# Designing a nanobody against an archaeal FERM domain-containing protein

The binder covers a surface where exposed hydrophobic side chains on helices lie beside loops carrying glycines and charged residues. This surface belongs to a FERM domain-containing protein from unclassified Candidatus Bathyarchaeota.

Target sequence: MSKIKIAVPTRGDKGLEDYVSNVFGRSEKFTIIEVADGSVVNVDVVKNPAASYKHGTGPIVVKMLTDMGVTAVAAREFGLGVSILLEQNKIKKFKVEAESQVKEIVNKILEELGA

Starting nanobody: QVQLVESGGGLVQAGGSLRLSCAASGFTEDIDTMNWFRRAPGKEREFVAAILLGVGSTFYTDSVQGRFTISRDHAKNTVSLQMNSLRPEDTAVYYCAAEVETPEGIEIYWGQGTRVTVSA

Structure prediction before any mutation:
């Protein structure tokens, strides 16, 4: 089984109980979920350093996720620029519906990856 | 409401150069990313280059790296694509695209395209 690190833009610090943010680059926080052998082994919530910027938030976010070793990201939608950067950094994208709960997103991703 | 108008296309010999321009009007101060895409005859639209306006970072598809340069003139709301060492496979309609992040999501605006033909 592979080890994956999933990032989800979220509004708060509720971890798996939180909900996906409507925005990616301007999200207040990211919830980071580590999964090993099909099981969640860590949940961390980090502040988004780009949240206060008026423009250019996507590159800052992708840099942060890359540096953290994120391998998958789930969001409502991805911009053209963010999509290019994620692909270049080998981070898989998962498009999710509005108001999706983090724990359900994680379960869906694990099913799609065959974990 | 963003309007994009491309210009600068034309016919050029292989090895030559062209400079495309994309003029943006409307609510241009909200644009986060400017892109160039192209569509060759019988093919799907593919990414060529992007500039992230906030930080100024630029990105290119592999086949144009080192030959094409995307740049901006912030004061004129214009993005350019300098295309050097052109090859016949660069023949396509080139489209400018702008994306804006709103509270409701991402909106993408497309120009009508400008034709580039590179003859052998």

All structures and outcomes here are a structure prediction model's presumably reasonable guesses, not measurements. Each trial alters the baseline, the best design so far. Numbering runs sequentially along each chain, and residues belong to the binder unless marked as the target's. CDR1, CDR2 and CDR3 are the nanobody's binding loops.

## Trial 1: E29D, M34I, G105A

Problem: In CDR1, Glu29's backbone hydrogen-bonds to target His55, while Met34 makes no lasting contact. CDR3's Gly105 grazes target Glu77. What do these substitutions do?

Solution: The variant scores level with the baseline and is set aside. Contacts are unchanged, and the backbone bond probably has little need of a particular side chain.

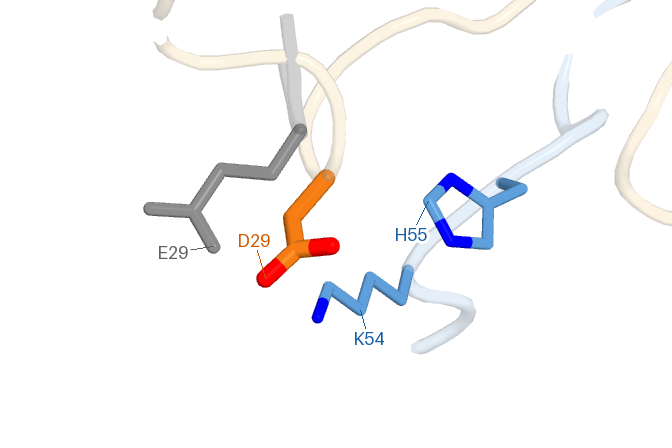
E29D near target Lys54 and His55, with the old side chain gray, the new one orange and target residues blue. Here and below, any dashes link polar atoms that lie close in one sampled model; only those that persist from model to model count as bonds in the text.

## Trial 2: N35A, L52M, E99M

Problem: CDR1's Asn35 rests on target Leu80, and CDR2's Leu52 on target Pro59. CDR3's Glu99 hydrogen-bonds to the target backbone at Leu80 and Gly81. How do nonpolar replacements fare?

Solution: They score below the baseline, and the model cannot place the binder reliably. Methionine's inability to reproduce Glu99's bonds is one possible cause.

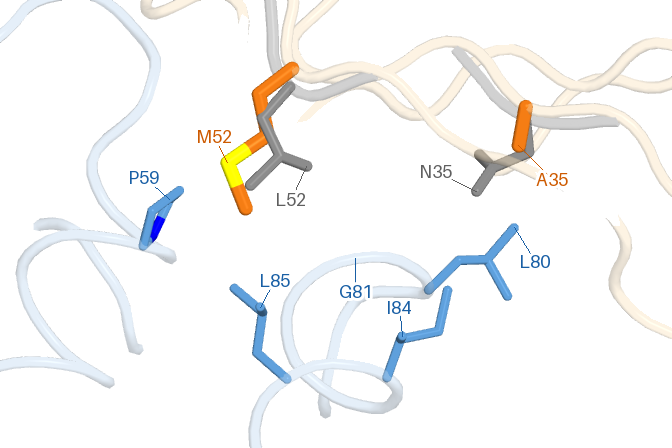
L52M and N35A, overlaid on the baseline's pose, near target Pro59 and Leu80.

## Trial 3: D30E, E101G

Problem: CDR1's Asp30 brushes target His55, and CDR3's Glu101 forms a salt bridge with target Arg26. What follows from lengthening one acid and removing the other?

Solution: Binding is less likely, by the model, and the pose is uncertain. The missing Glu101 side chain is the likelier cause, though neither substitution is tested alone.

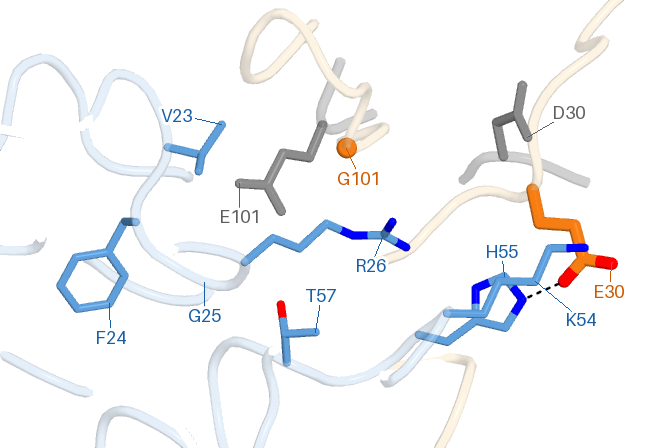
E101G and D30E with target Arg26 and His55.

## Trial 4: E29D, L52W, P103R

Problem: Glu29 bonds through its backbone to target His55, Leu52 touches target Pro59, and CDR3's Pro103 skims target Asn22 and Val23. How does this combination compare?

Solution: It scores above the baseline, and all three substitutions carry forward. Trp52 spreads across target Gly56, Pro59, Gly81 and Leu85, while Asp29 keeps the backbone bond and Arg103 makes little contact. Asp32 trades a salt bridge with target Arg26 for a bond to target Gly56's backbone. Glycines leave room for a broad ring, so tryptophan plausibly contributes, although it is not isolated here.

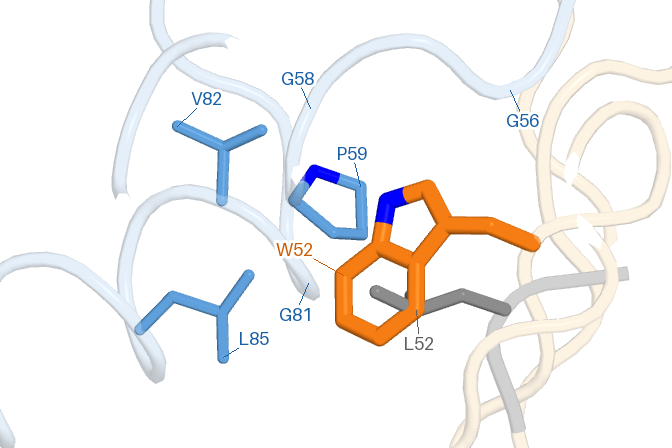
L52W among target Gly56, Pro59, Gly81 and Leu85.

## Trial 5: I31V, G105N

Problem: CDR1's Ile31 lightly touches target His55, as Gly105 does target Glu77. Does resizing them matter?

Solution: The model sees little difference, so the baseline stays. Both new residues remain peripheral. A salt bridge from Asp30 to target Lys54 may offset losses elsewhere, including Asp29's backbone bond.

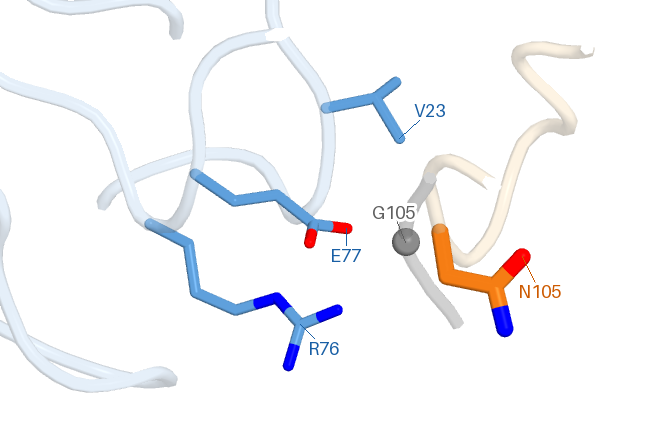
G105N near target Val23, Arg76 and Glu77.

## Trial 6: N35V, W52E, E99M

Problem: Asn35 grazes target Leu80 and Gly81, whose backbone Glu99 bonds to. Trp52 covers the patch around target Pro59. What happens when their polarities are switched?

Solution: The variant scores far below the baseline, with no dependable pose. It probably suffers both from putting a charge on a nonpolar patch and from removing hydrogen-bond acceptors.

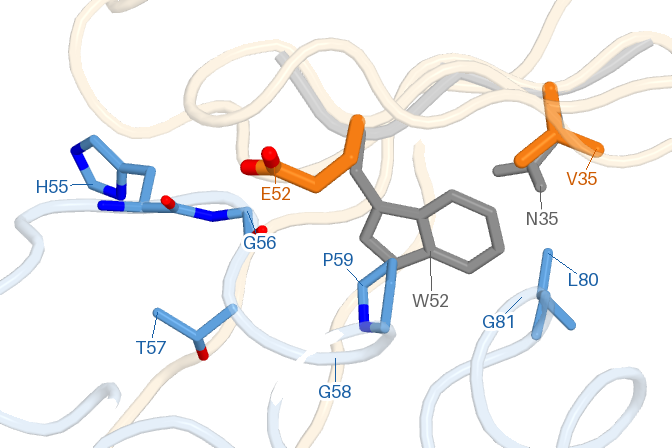
W52E and N35V, overlaid on the baseline's pose, near target Pro59, Leu80 and Gly81.

## Trial 7: D32Q, F59N

Problem: CDR1's Asp32 bonds to target Gly56's backbone, and CDR2's Phe59 lies against target Ile84, Leu85 and Gln88. How do amides compare?

Solution: This design is less likely to bind, by the model. Gln32 bonds to target Lys54's backbone and Asn59 to target Gln88. That polar contact may be poor compensation for an aromatic ring covering a hydrophobic helix face.

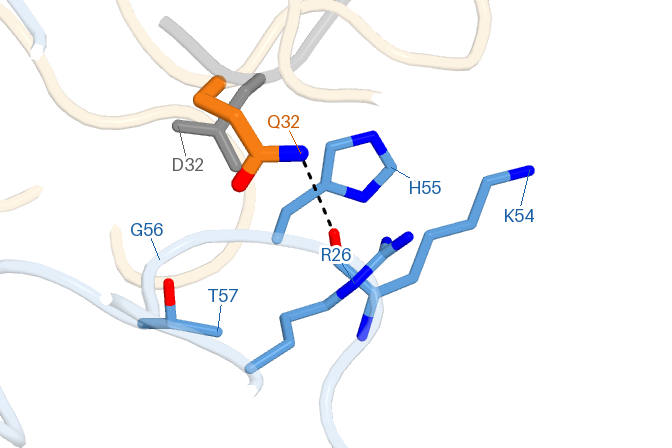
D32Q beside target Lys54, His55 and Gly56.

## Trial 8: I106L

Problem: CDR3's Ile106 lies along target Glu77, Phe78 and Gly79, and its backbone bonds to that glutamate. What does moving its side-chain branch do?

Solution: Leucine scores above the baseline and is kept. It only skims those residues, while Asn35 gains packing against target Leu80 and Glu101 loses a bond to target Phe24. These contacts do not clearly explain the gain.

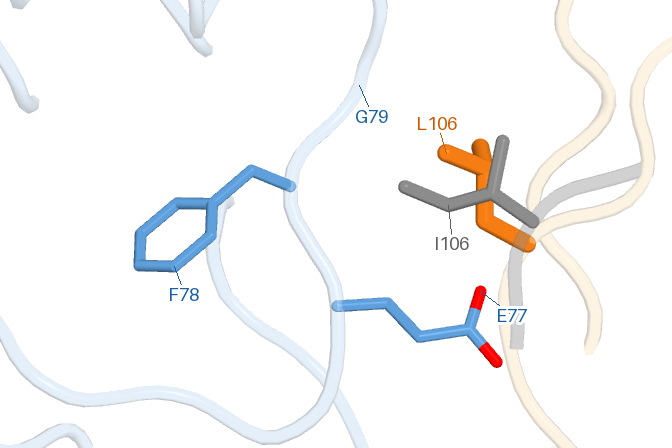
I106L beside target Glu77, Phe78 and Gly79.

## Trial 9: E101R

Problem: Glu101 now makes only glancing contact with target Val23 and Arg26. What does reversing its charge do?

Solution: By the model, binding becomes less likely. Arg101 merely brushes target Glu77, and Asn35 loses its packing against target Leu80. Repulsion from target Arg26 is a plausible reason.

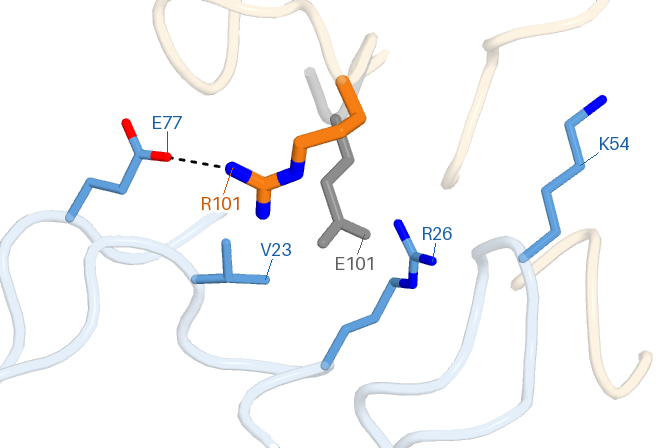
E101R with target Val23, Arg26 and Glu77.

## Trial 10: E99D, G105R

Problem: Glu99 sits against target Gly79 and Leu80 and bonds to the target backbone at Leu80 and Gly81. Gly105 grazes target Asn22. How do a shorter acid and an added arginine fare?

Solution: The pair scores above the baseline, and both carry forward. Asp99 keeps the same contacts, and Arg105 just reaches target Val23. Elsewhere, Asp32, Leu53 and Glu101 gain bonds to the target backbone at Thr57, Gly56 and Phe24, respectively. The shorter acid may let the loops settle closer, but the credit cannot be divided.

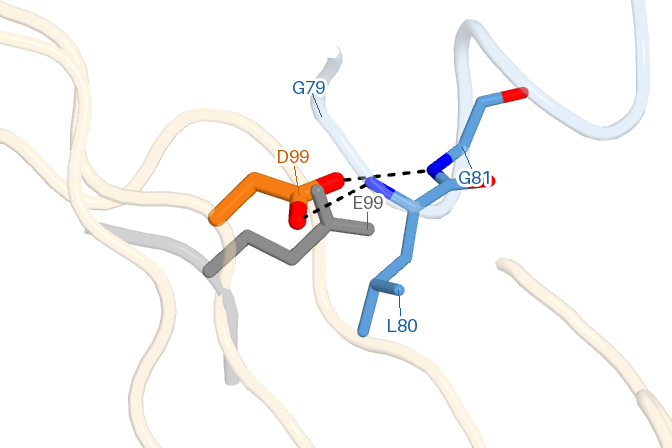
E99D at target Gly79, Leu80 and Gly81.

## Trial 11: L106F

Problem: Leu106 now rests against target Glu77 and Phe78. What does an aromatic ring do here?

Solution: Phenylalanine scores below the baseline, despite also reaching target Gly79. The contacts give no clear cause, though leucine's advantage over isoleucine too suggests that shape matters.

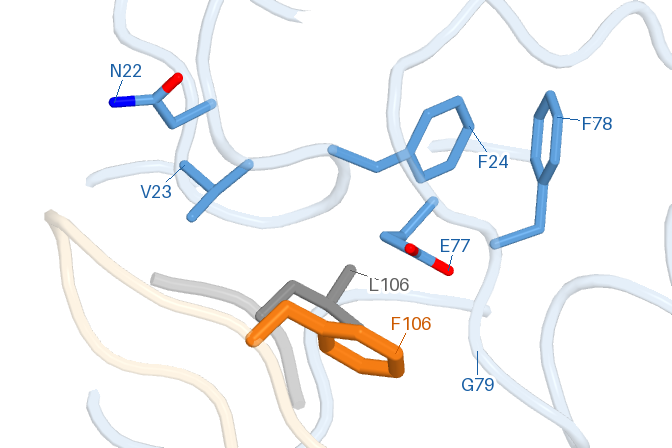
L106F near target Glu77, Phe78 and Gly79.

## Trial 12: D30E, W52F

Problem: Asp30 skims target Lys54, and Trp52 spans target Gly56, Pro59, Gly81 and Leu85. What comes of a longer acid and a smaller ring?

Solution: The model rates the variant less likely to bind. Glu30 has no stable contact, and Phe52 covers the same patch except target Gly56. The ring's shorter reach may be responsible, although D30E could contribute.

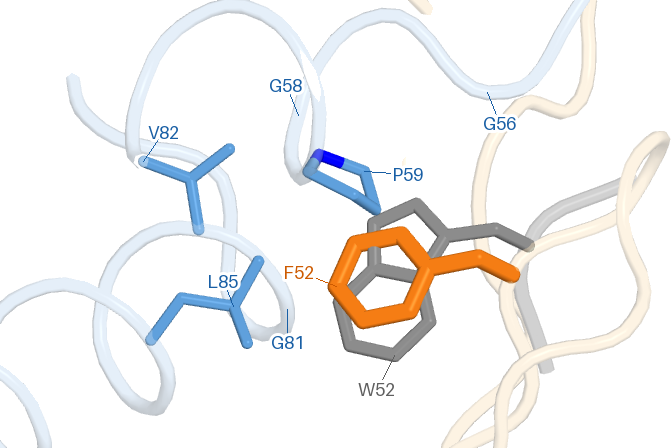
W52F among target Gly56, Pro59, Gly81 and Leu85.

## Trial 13: T33V

Problem: CDR1's Thr33 lightly contacts target Gly81. What happens when a methyl replaces its hydroxyl?

Solution: The design scores below the baseline. Val33 makes the same light contact, but Asp32 and Leu53 lose their bonds to target Thr57 and Gly56. The hydroxyl may help position these loops.

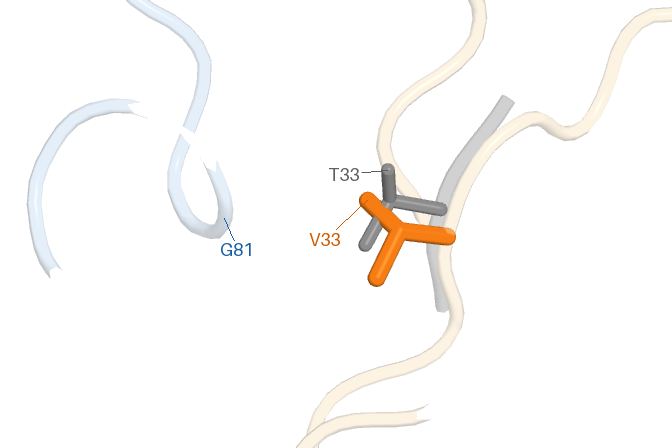
T33V beside target Gly81.

## Trial 14: E101S

Problem: Glu101 now nestles against target Val23, Gly25 and Arg26, bonding to the target backbone from Phe24 through Arg26. How does serine compare?

Solution: It makes binding less likely, by the model. Ser101 offers only a bond from its own backbone to target Arg26. It probably lacks the reach and charge to engage that loop's backbone NH groups.

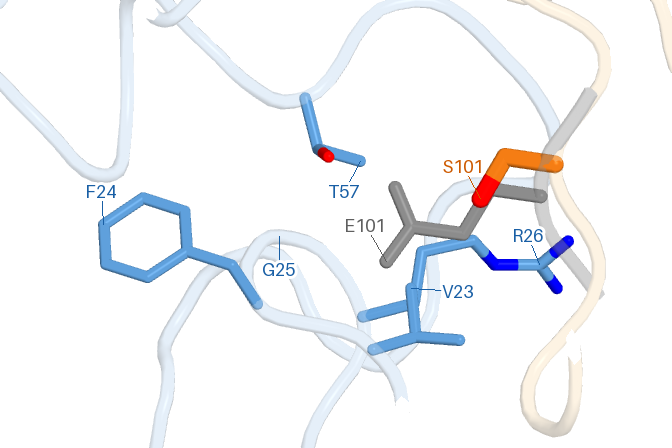
E101S beside target Phe24, Gly25 and Arg26.

## Trial 15: R103P

Problem: Arg103 lies close to target Arg26, another positive charge. What does restoring proline do?

Solution: The two designs score about alike, so arginine stays. Pro103 packs against target Arg26, with no evident net benefit. This suggests that P103R was not the main contributor in trial 4.

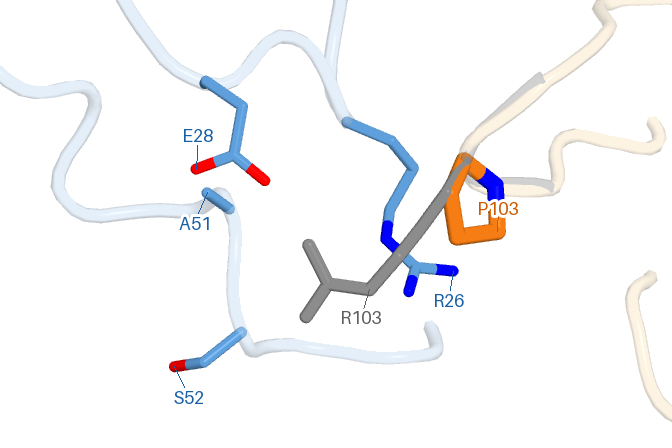
R103P near target Arg26 and Glu28.

## Trial 16: T28V, T33V, V55I

Problem: CDR1's Thr28 and CDR2's Val55 have no persistent target contact, and Thr33 grazes target Gly81. How do more hydrophobic residues fare?

Solution: Together they score below the baseline. Val28 stays off the target, while Ile55 reaches target Gly56 and Pro59. The Asp32 and Leu53 bonds lost in trial 13 disappear again, so T33V may account for the decline.

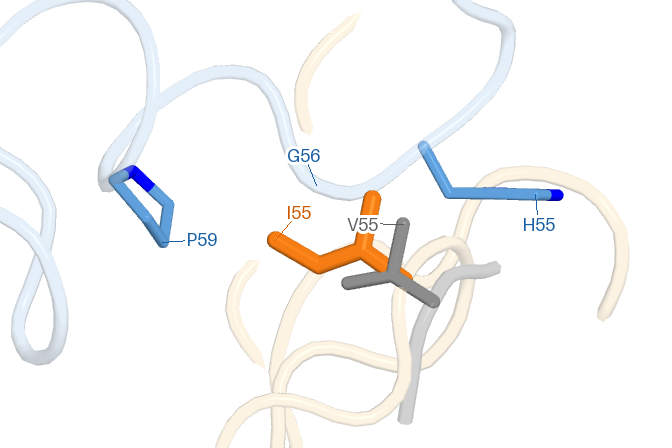
V55I near target His55, Gly56 and Pro59.

## Trial 17: W52L, R103P, L106I

Problem: Trp52 covers the patch around target Pro59, Arg103 neighbors target Arg26, and Leu106 touches target Glu77 and Phe78. What happens when all revert to their starting residues?

Solution: Binding is far less likely, by the model. Leu52 retains target Pro59 and Leu85 but loses both glycines. Pro103 makes only faint contact, and Ile106 keeps leucine's partners. Since R103P alone changes little, positions 52 and 106 are the likely causes.

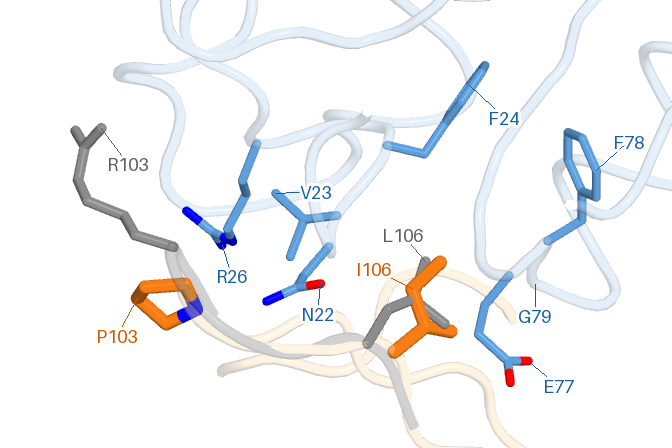
L106I and R103P with target Val23, Arg26, Glu77 and Phe78.

## What this target wants from a binder

The best design comes from trial 10 and scores far above the start, with a confidently predicted interface. It carries E29D, L52W, E99D, P103R, G105R and I106L.

Final sequence: QVQLVESGGGLVQAGGSLRLSCAASGFTDDIDTMNWFRRAPGKEREFVAAIWLGVGSTFYTDSVQGRFTISRDHAKNTVSLQMNSLRPEDTAVYYCAADVETRERLEIYWGQGTRVTVSA

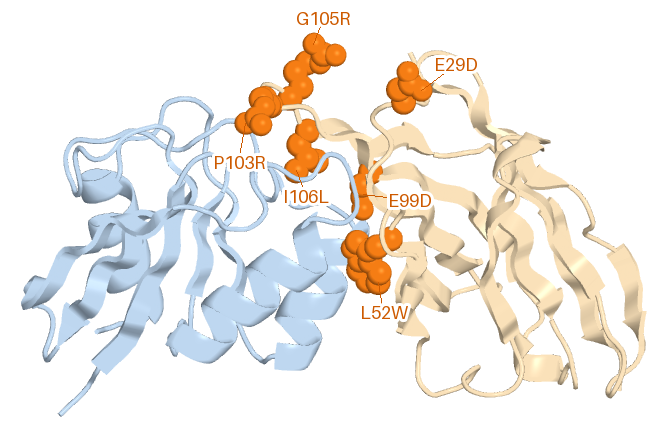
The final complex, with the target pale blue, the binder pale orange and side chains that differ from the start as orange spheres.

The predictions favor hydrophobic cover for the target's helices: a broad tryptophan at 52 over target Gly56, Pro59, Gly81 and Leu85, and probably an aromatic ring at 59 against target Ile84. Asn35, Phe37, Ile108 and Trp110 surround target Leu80, and Phe47 meets target Ile84, though none is tested alone. At 106, leucine is preferred to isoleucine or phenylalanine.

Around this core, the predictions favor acids that hydrogen-bond to exposed target backbone: Asp32 to target Gly56 and Thr57, Asp99 to target Leu80 and Gly81, and Glu101 to target Phe24 through Arg26. Positions 103 and 105 appear more tolerant.

The model disfavors valine in place of Thr33 and serine or arginine in place of Glu101. Combined substitutions also argue, less directly, against a smaller or charged residue at 52 and a nonpolar one at 99.